Nanobody variants against competence protein TfoX

The target is competence protein TfoX from Bacilli, possibly a single domain of it.

Target sequence: MKISDMKNLGAINEEKLNSVGIKSAEELQSIGTEKAYLLVKDLVDDEACLHFLYALEGAIQDIPKKDLTDQQRTELRKLYQRAK

Starting nanobody, numbered sequentially along the chain: QVQLQESGGGTVQPGGSLKLSCSAAPESTISNHYMGWFRQAPGQEREFVAGISATGTLVYYADSVKGRFTISRDNAMNAVYLQMNSVKAEDTAVYYCAAPVAAFGVTSPEAYAYWGQGTQVTVSS

Computed backbone of the complex, before any changes:
Amino acid sequence: MKISDMKNLGAINEEKLNSVGIKSAEELQSIGTEKAYLLVKDLVDDEACLHFLYALEGAIQDIPKKDLTDQQRTELRKLYQRAK
Amino acid sequence: QVQLQESGGGTVQPGGSLKLSCSAAPESTISNHYMGWFRQAPGQEREFVAGISATGTLVYYADSVKGRFTISRDNAMNAVYLQMNSVKAEDTAVYYCAAPVAAFGVTSPEAYAYWGQGTQVTVSS
């Protein structure tokens, strides 16, 4: 399954993820939200935002990012702050 | 906060089948969580077996079980399942279901916050 076939992730996100070696839904699941975010931030886009984190987590969960729980959002914000 | 309970373990012959269940209490909704199955044999570290996305449409398997095990979920029943087919002696372990808060590393036990108590599966002739 291609990255761009997942929820929340389009062609631009796919290009960024592919450039760091994450080319499928299976690879994104294996890597997980934290490492995928940090790889893209560190190697491709130092300005990677919190909405990208929400998009990644929602994609792995296969839910729209708007449907993430408050607890999930809190954990993602903590990661975002640590990575600044 | 999420209370998980595994069931369905037991003794099975090589080549046989067994279905494991993982239930959460109604107050502990798992329908928004990635869910994982792990296993631990005596003297070994916990090993990832299978994972499933919150909606059940994305699944991921360890190479050692791919083609033999099937993970599924029923969000109305607040449950996750592991169908074990063509079992081998090396599948003998305590099996755990687990949920993370966020899916930071679905194959890494360290990324999971909530764990069941485990159910024993023994493959013997």
């Amino acid at each position: 399954m291609k990255i761009s076939d997942m929820k929340n992730l389009g062609a631009i996100n796919e290009e960024k993820l592919n450039s760091v070696g994450i080319k499928s839904a299976e690879e994104l699941q294996s890597i997980g939200t934290e490492k995928a975010y940090l790889l893209v931030k560190d190697l491709v886009d130092d300005e990677a935002c919190l909405h990208f984190l929400y998009a990644l987590e929602g994609a792995i969960q296969d839910i729209p990012k708007k449907d993430l729980t408050d607890q999930q959002r809190t954990e993602l914000r903590k990661l975002y702050q640590r990575a600044k | 906060q999420v209370q998980l309970q595994e069931s369905g373990g037991g003794t099975v012959q090589p080549g046989g089948s067994l279905k494991l269940s993982c239930s959460a209490a109604p107050e502990s909704t798992i329908s928004n969580h990635y869910m994982g199955w792990f296993r631990q044999a005596p003297g070994q570290e916990r090993e990832f077996v299978a994972g499933i996305s919150a909606t059940g449409t994305l699944v991921y398997y360890a190479d050692s079980v791919k083609g033999r095990f099937t993970i599924s979920r029923d969000n109305a029943m607040n449950a996750v399942y592991l169908q074990m087919n063509s079992v081998k002696a090396e599948d003998t372990a305590v099996y755990y279901c687990a949920a993370p808060v966020a899916a930071f590393g679905v194959t890494s036990p360290e990324a999971y916050a909530y764990w069941g108590q485990g159910t024993q599966v023994t493959v013997s002739s």

All structures here are predicted, and every statement about binding is inferred from them without any measurement.

The first variant has glycine in place of the binder's Tyr114, a CDR3 residue that hydrogen-bonds to target Gln71. It ranks worse than the starting design, which remains the working design. No reliable binding pose emerges. Glycine removes the bonding group and may also loosen the base of the loop.

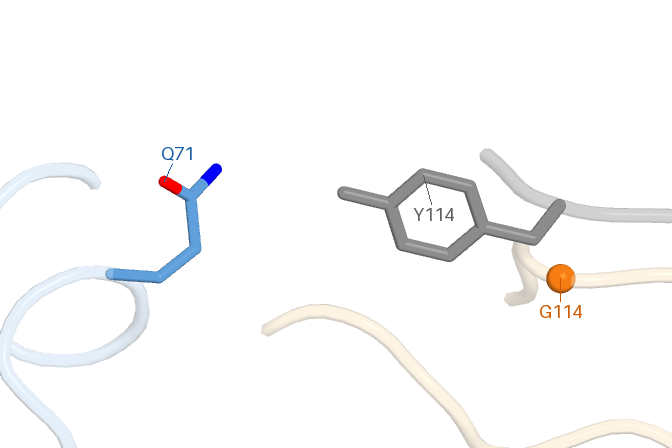
Glycine in place of Tyr114 near Gln71, with old side chains gray, new ones orange and target residues blue. In every panel, a dashed line is a polar contact in that particular model; the description keeps to bonds found in a majority of the models.

Next comes asparagine in place of Phe104, whose CDR3 ring lies against the target's helical residues Thr33, Glu34, Glu75, Leu76 and Leu79. The edit is predicted to be harmful, and the pose becomes uncertain. A small polar amide probably covers this partly greasy patch poorly.

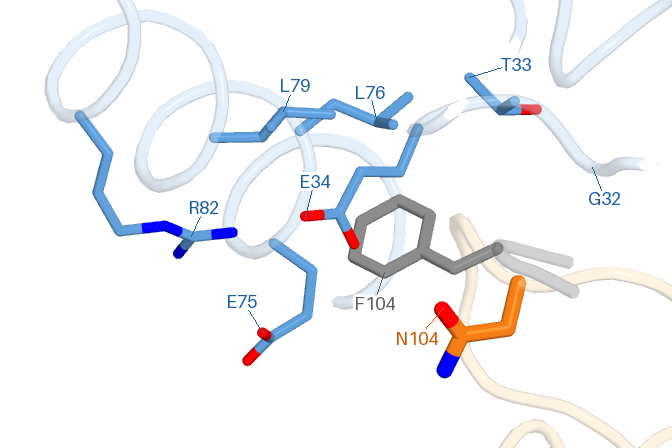
Asparagine in place of Phe104, with target Thr33, Glu34, Glu75, Leu76 and Leu79.

In CDR2, phenylalanine in place of Thr55 changes a residue that hydrogen-bonds to target Asp62. The variant ranks about the same and is not kept. The ring rests on target Asp62 and Ile63, and the backbone bonds to Asp62. Neighboring contacts are both gained and lost, so the changes may cancel.

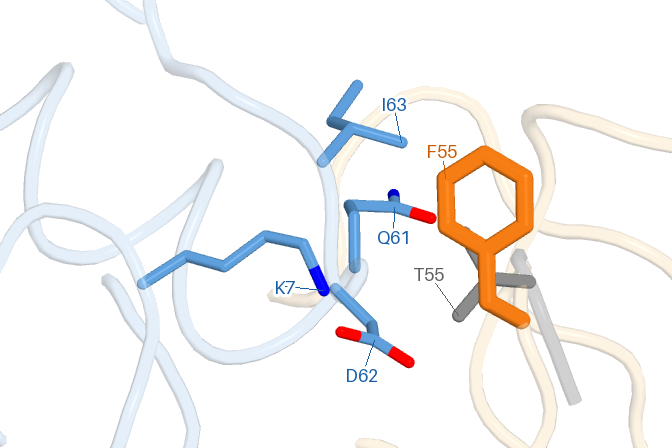
Phenylalanine in place of Thr55, with target Asp62 and Ile63.

Serine in place of Tyr34 alters a CDR1 residue that hydrogen-bonds to target Gln29, packs against Ile60 and bonds to Gln61 through backbone. This ranks far worse, with no dependable pose. Serine keeps a hydroxyl but likely lacks the ring's reach and packing surface.

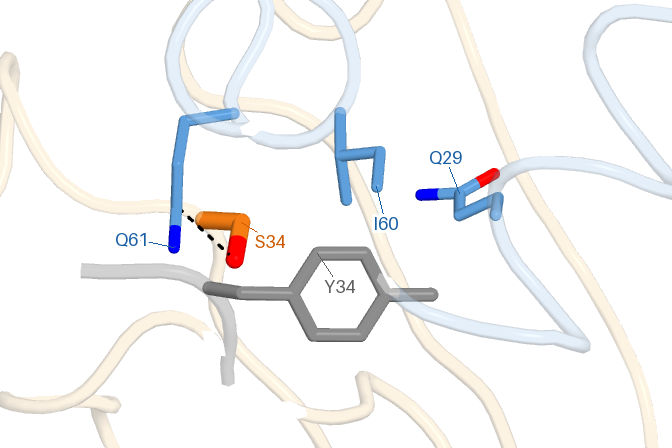
Serine in place of Tyr34, with target Gln29, Ile60 and Gln61.

Threonine in place of Phe104 returns to the ring beside target Leu76 and Leu79. It is expected to reduce affinity, and the binder cannot be placed with confidence. Like asparagine, threonine may be too short and polar for this patch.

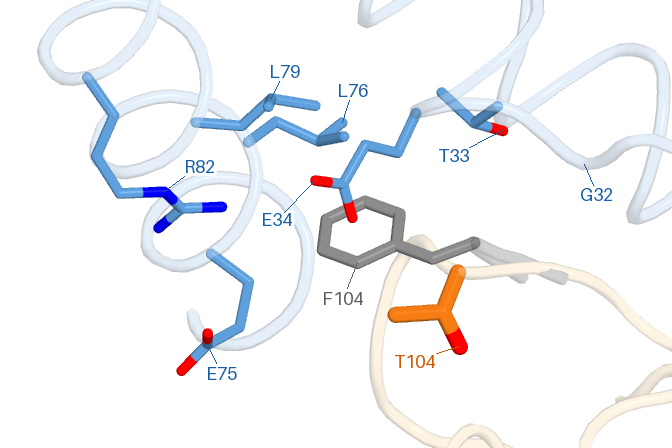
Threonine in place of Phe104, with target Thr33, Glu34, Leu76 and Leu79.

With aspartate in place of Thr107, the edit falls on a CDR3 residue that only grazes target Ser30. The variant ranks better and becomes the working design. Asp107 hydrogen-bonds to Ser30, and the binder's Val106 gains a backbone bond with target Gln29. The carboxylate is a good acceptor for the serine hydroxyl and plausibly steadies this stretch of loop, although some contacts elsewhere are lost.

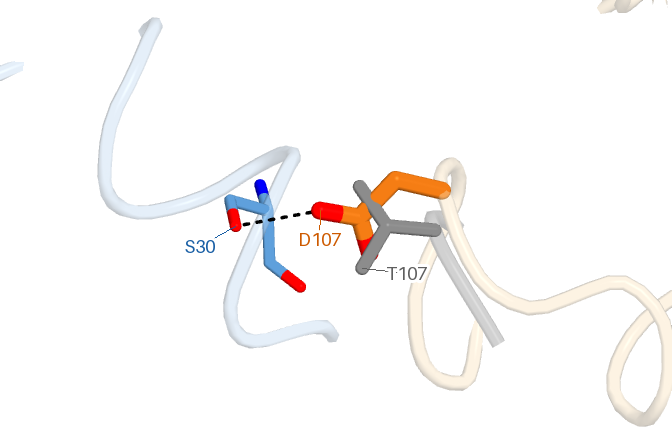
Aspartate in place of Thr107, with target Ser30.

One variant combines phenylalanine in place of Tyr34, serine in place of Ala54 and isoleucine in place of Leu58. Tyr34 engages target Gln29, Ile60 and Gln61, while in CDR2 Ala54 pairs backbones with Gln61 and Leu58 touches Met1. Together the edits are predicted to be very harmful, leaving no trustworthy pose. Losing the tyrosine hydroxyl could matter, but this variant cannot separate the causes.

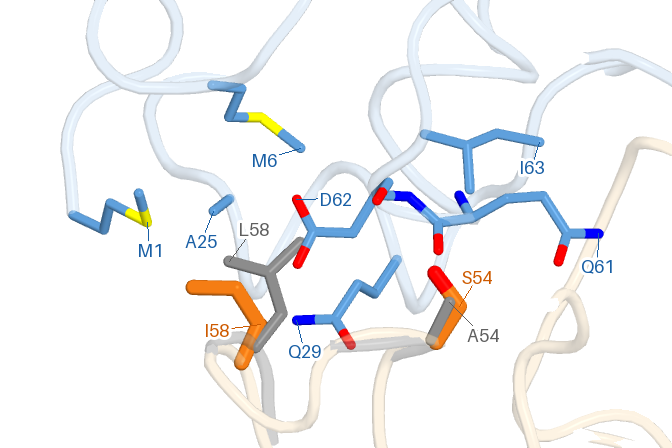
Isoleucine in place of Leu58 and serine in place of Ala54, laid onto the earlier pose, with target Met1, Gln61 and Asp62.

Another has isoleucine in place of Ala54, serine in place of Phe104 and lysine in place of Tyr114. The old residues meet, respectively, target Gln61, the Leu76 and Leu79 patch, and Gln71. It ranks far worse and its pose is unresolved. Serine fits the pattern of small polar residues faring poorly at 104, though any of the edits could contribute.

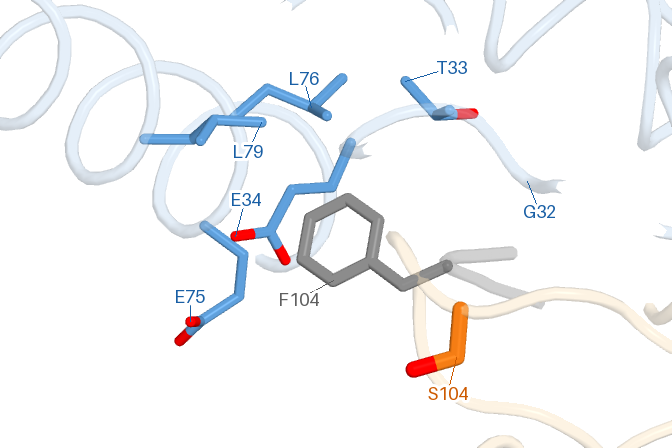
Serine in place of Phe104, with target Thr33, Glu34, Leu76 and Leu79.

Isoleucine in place of Leu58, the contact with target Met1, is then tried alone. It is expected to reduce affinity sharply, and again no convincing pose appears. Branching nearer the backbone may fit badly here, though the contacts do not explain so large an effect. This edit could by itself account for the result of the earlier combination containing it.

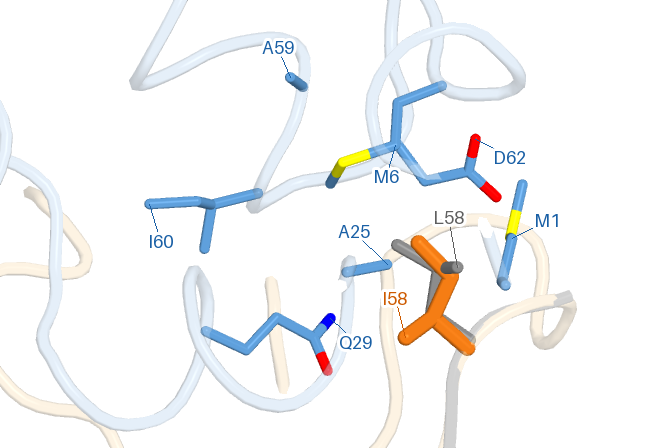
Isoleucine in place of Leu58, with target Met1, Ile60 and Asp62.

Leucine in place of Tyr60 comes with tyrosine in place of Ala103 and histidine in place of Phe104. Tyr60, in CDR2, hydrogen-bonds to target Ser30. Ala103, in CDR3, bonds through its backbone to target Thr33 and Glu57 and nestles against Ile60, while Phe104 covers the leucine patch. The variant ranks worse. Leu60 shifts to target Glu26 and Gln29, Tyr103 reaches Glu75 and Leu76, and His104 makes little contact. The binder's Tyr34 loses its packing and Ala54 its backbone bond, suggesting that the added bulk displaces the binder.

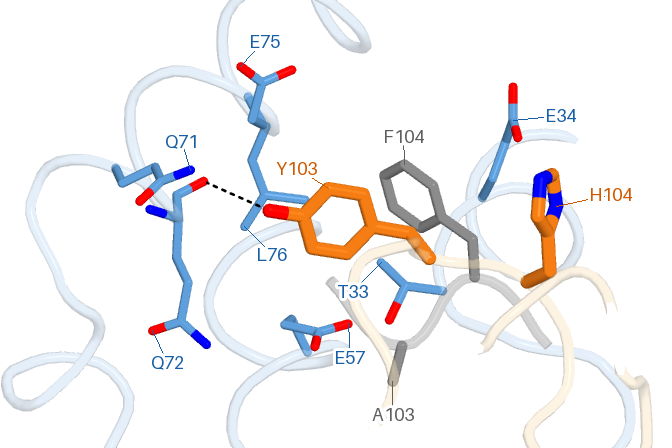
Tyrosine in place of Ala103 and histidine in place of Phe104, with target Thr33, Glu34, Glu57, Glu75 and Leu76.

Leucine in place of Ala102 enlarges a CDR3 residue that only brushes target Glu57, Gln61 and Glu75. The edit is expected to enhance affinity greatly and joins the working design. Leu102 packs against target Glu57, Gln72, Glu75 and Leu76, probably filling a hollow lined by the leucine and the carbon stems of the polar side chains. The binder's Tyr114 loses its bond to target Gln71, so that bond appears dispensable in this setting.

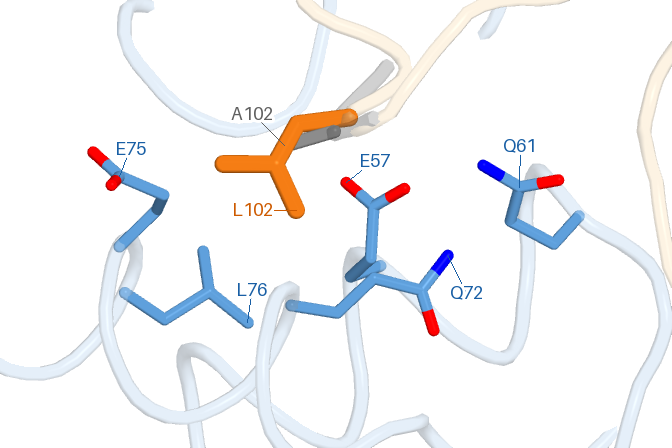
Leucine in place of Ala102, with target Glu57, Gln72, Glu75 and Leu76.

The next variant has arginine in place of Thr57, threonine in place of Val59 and leucine in place of Phe104. In CDR2, Thr57 touches target Met1 and Val59 skims Glu26 and Gln29, while Phe104 now rests on Thr33, Glu34 and Leu76. The set ranks better, and all three edits are carried forward. Arg57 forms a salt bridge with target Asp62 and bonds to the backbone of Asp5, despite the like charge of Lys7 nearby. Thr59 and Leu104 touch only lightly. The salt bridge is a plausible source of the gain, but no variant isolates it. The ring at 104 is replaceable here, perhaps because Leu102 now covers target Leu76.

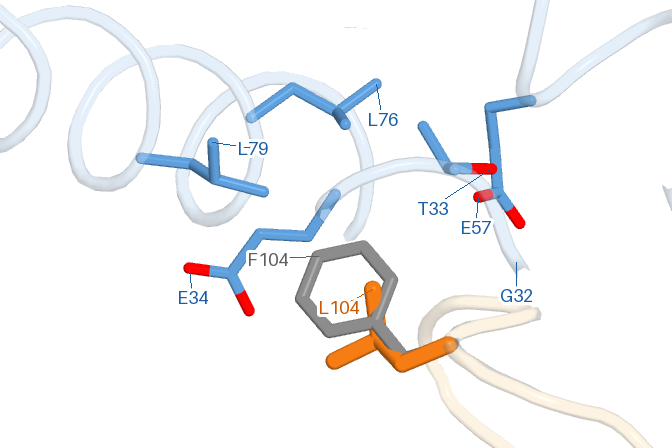
Leucine in place of Phe104, with target Thr33, Glu34, Leu76 and Leu79.

Alanine in place of Gly105 adds a methyl where CDR3 passes lightly over the target from Gln29 to Gly32. This is predicted to be strongly harmful. Ala105 still makes little contact, but the binder's Ala103 loses a bond to target Thr33 and Asp107 loses packing on Ser30. The loop probably needs glycine's small size or backbone freedom.

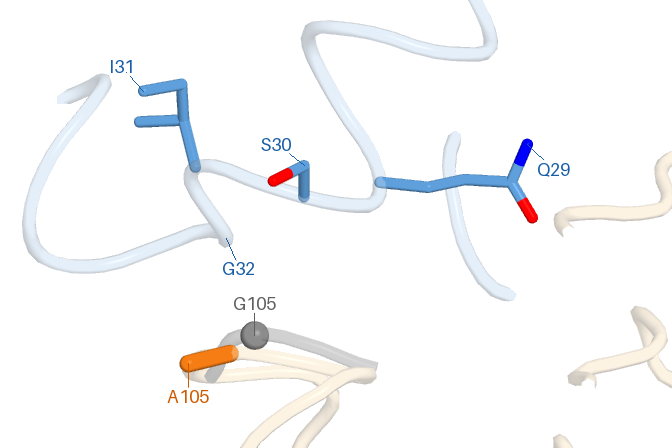
Alanine in place of Gly105, with target Gln29, Ser30, Ile31 and Gly32.

Tyrosine in place of Ser53, glutamine in place of Thr55 and isoleucine in place of Arg57 all lie in CDR2 around target Asp62. Ser53 is in slight contact with it, Thr55 hydrogen-bonds to it and Arg57 supplies the salt bridge. The variant ranks far worse and has no credible pose. Loss of the charge pair and crowding by tyrosine are both possible causes.

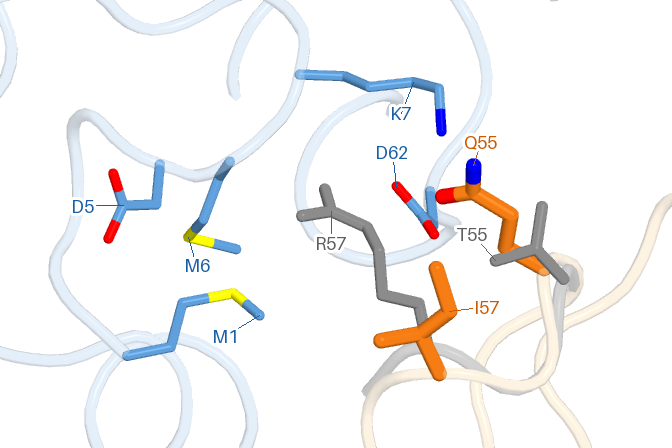
Glutamine in place of Thr55 and isoleucine in place of Arg57, laid onto the earlier pose, with target Met1, Asp5, Lys7 and Asp62.

Threonine in place of Asn32 changes a CDR1 residue in faint contact with target Gln61 and Thr69. The edit is predicted to be harmless, but brings no gain and is not kept. Thr32 just reaches target Gln61 and Ile63, consistent with a peripheral position.

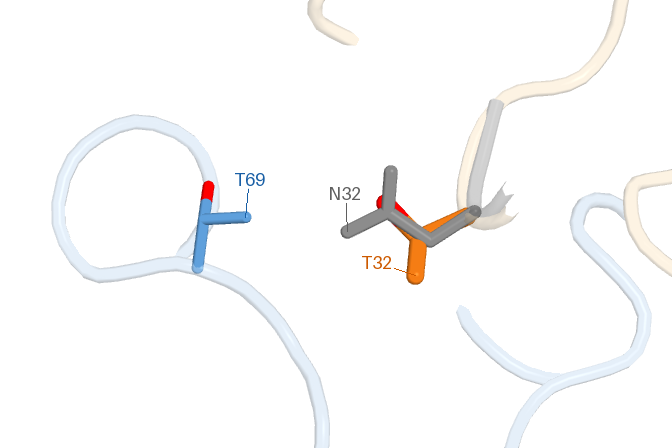
Threonine in place of Asn32, with target Thr69.

Also in CDR1, serine in place of Thr29 alters a residue with no lasting target contact. The ranking is essentially unchanged, and the working design stays. Ser29 likewise stays clear of the target, which probably explains the indifference.

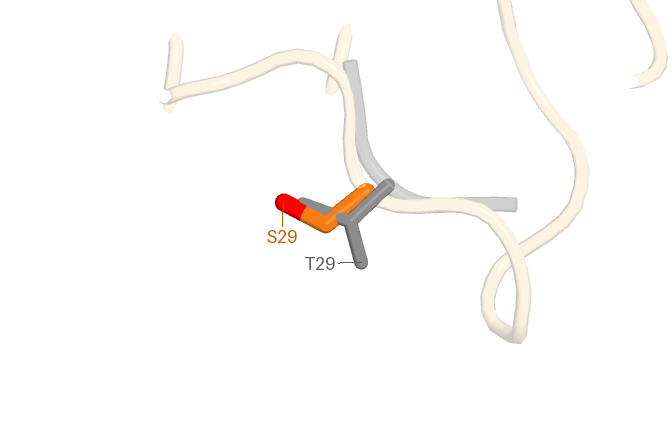
Serine in place of Thr29, with no target residue close enough to draw.

A CDR3 variant puts leucine in place of each of Pro100, Ala103 and Tyr114. Pro100 grazes target Gln61, Tyr114 grazes Gln71, and Ala103 holds Thr33, Glu57 and Ile60. The combination is expected to reduce affinity. Leu100 bonds to Gln61 through backbone, Leu103 spreads onto target Glu75, Leu76 and Leu79, and Leu114 is out of contact. The binder's Val101 loses its hold on target Gln71 and Gln72, so the new packing may come at the cost of a shifted loop.

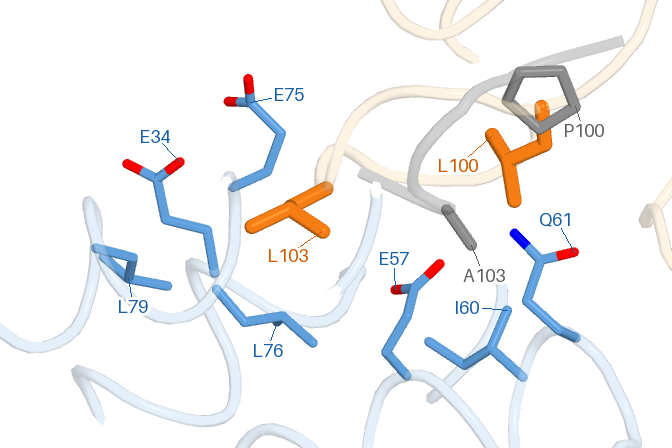
Leucine in place of Ala103 and Pro100, with the old binder laid onto the new pose, and target Glu57, Ile60, Gln61, Leu76 and Leu79.

Asparagine in place of Leu102 changes the side chain seated among target Glu57, Gln72, Glu75 and Leu76. It ranks far worse. Asn102 makes no stable contact, and the binder's Val101 also lets go of target Gln71 and Gln72. Because the two side chains are similar in shape, this suggests that the hollow favors a hydrophobic occupant.

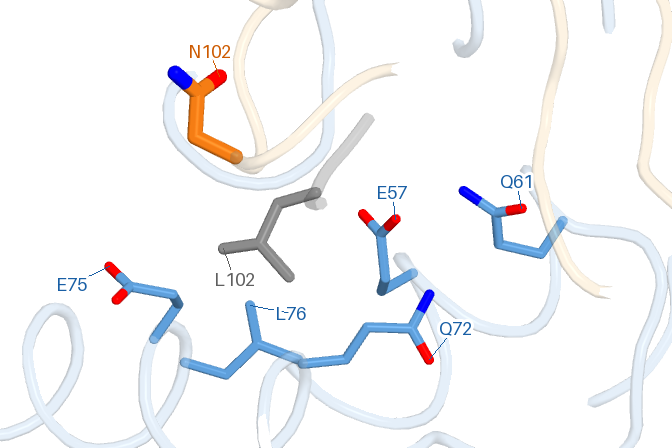
Asparagine in place of Leu102, with target Glu57, Gln72, Glu75 and Leu76.

Methionine in place of Leu102, leucine in place of Ala103 and tyrosine in place of Leu104 alter the residue in that hollow, the backbone link to target Thr33 and a light contact near Glu34. They are predicted to be very harmful together. Met102 packs only on target Glu75 and Leu76, Leu103 keeps much of alanine's contact, and Tyr104 leans on Glu34. A less complete fit at 102 may contribute, but the edits are not separated.

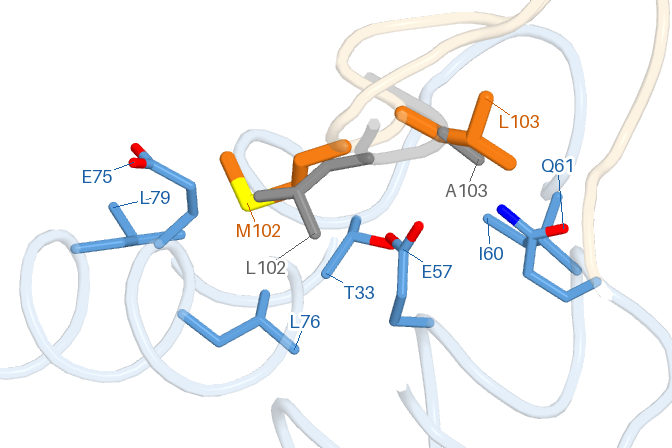
Methionine in place of Leu102 and leucine in place of Ala103, with target Thr33, Glu57, Ile60, Glu75 and Leu76.

The best design overall is the working design carrying Arg57, Thr59, Leu102, Leu104 and Asp107. It ranks far better than the start and has a confidently predicted interface.

Final sequence: QVQLQESGGGTVQPGGSLKLSCSAAPESTISNHYMGWFRQAPGQEREFVAGISATGRLTYYADSVKGRFTISRDNAMNAVYLQMNSVKAEDTAVYYCAAPVLALGVDSPEAYAYWGQGTQVTVSS

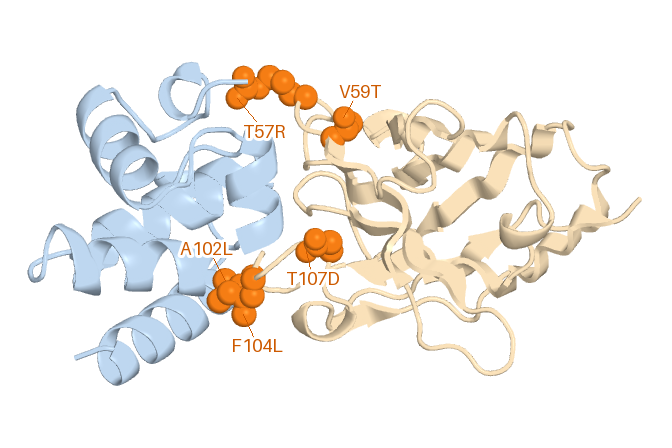
The whole final complex, with the target pale blue, the binder pale orange and side chains that differ from the start as orange spheres.

For this target, the predictions favor leucine at binder position 102, filling the hollow by target Leu76, and aspartate at 107, bonding to target Ser30. Between them, they favor a small Ala103, whose backbone bonds to target Thr33 and Glu57, and glycine at 105. The binder's Val101 and Val106 support this loop at target Gln72 and Gln29. Outside CDR3, the favored binder keeps Tyr34 against target Gln29 and Ile60, Leu58 against Met1, Tyr60 near Ser30, and the backbone of Ala54 paired with Gln61. Thr55 and a positive Arg57 engage target Asp62, although arginine's advantage is seen only alongside other edits.

The predictions argue against asparagine at binder position 102, small polar residues at 104, even a methyl at 105, serine at 34, isoleucine at 58 and glycine at 114. Bulky residues at 103 also look unfavorable, though they appear only in combinations. Binder positions 29, 32 and 55 tolerate the single edits tried there, without predicted benefit.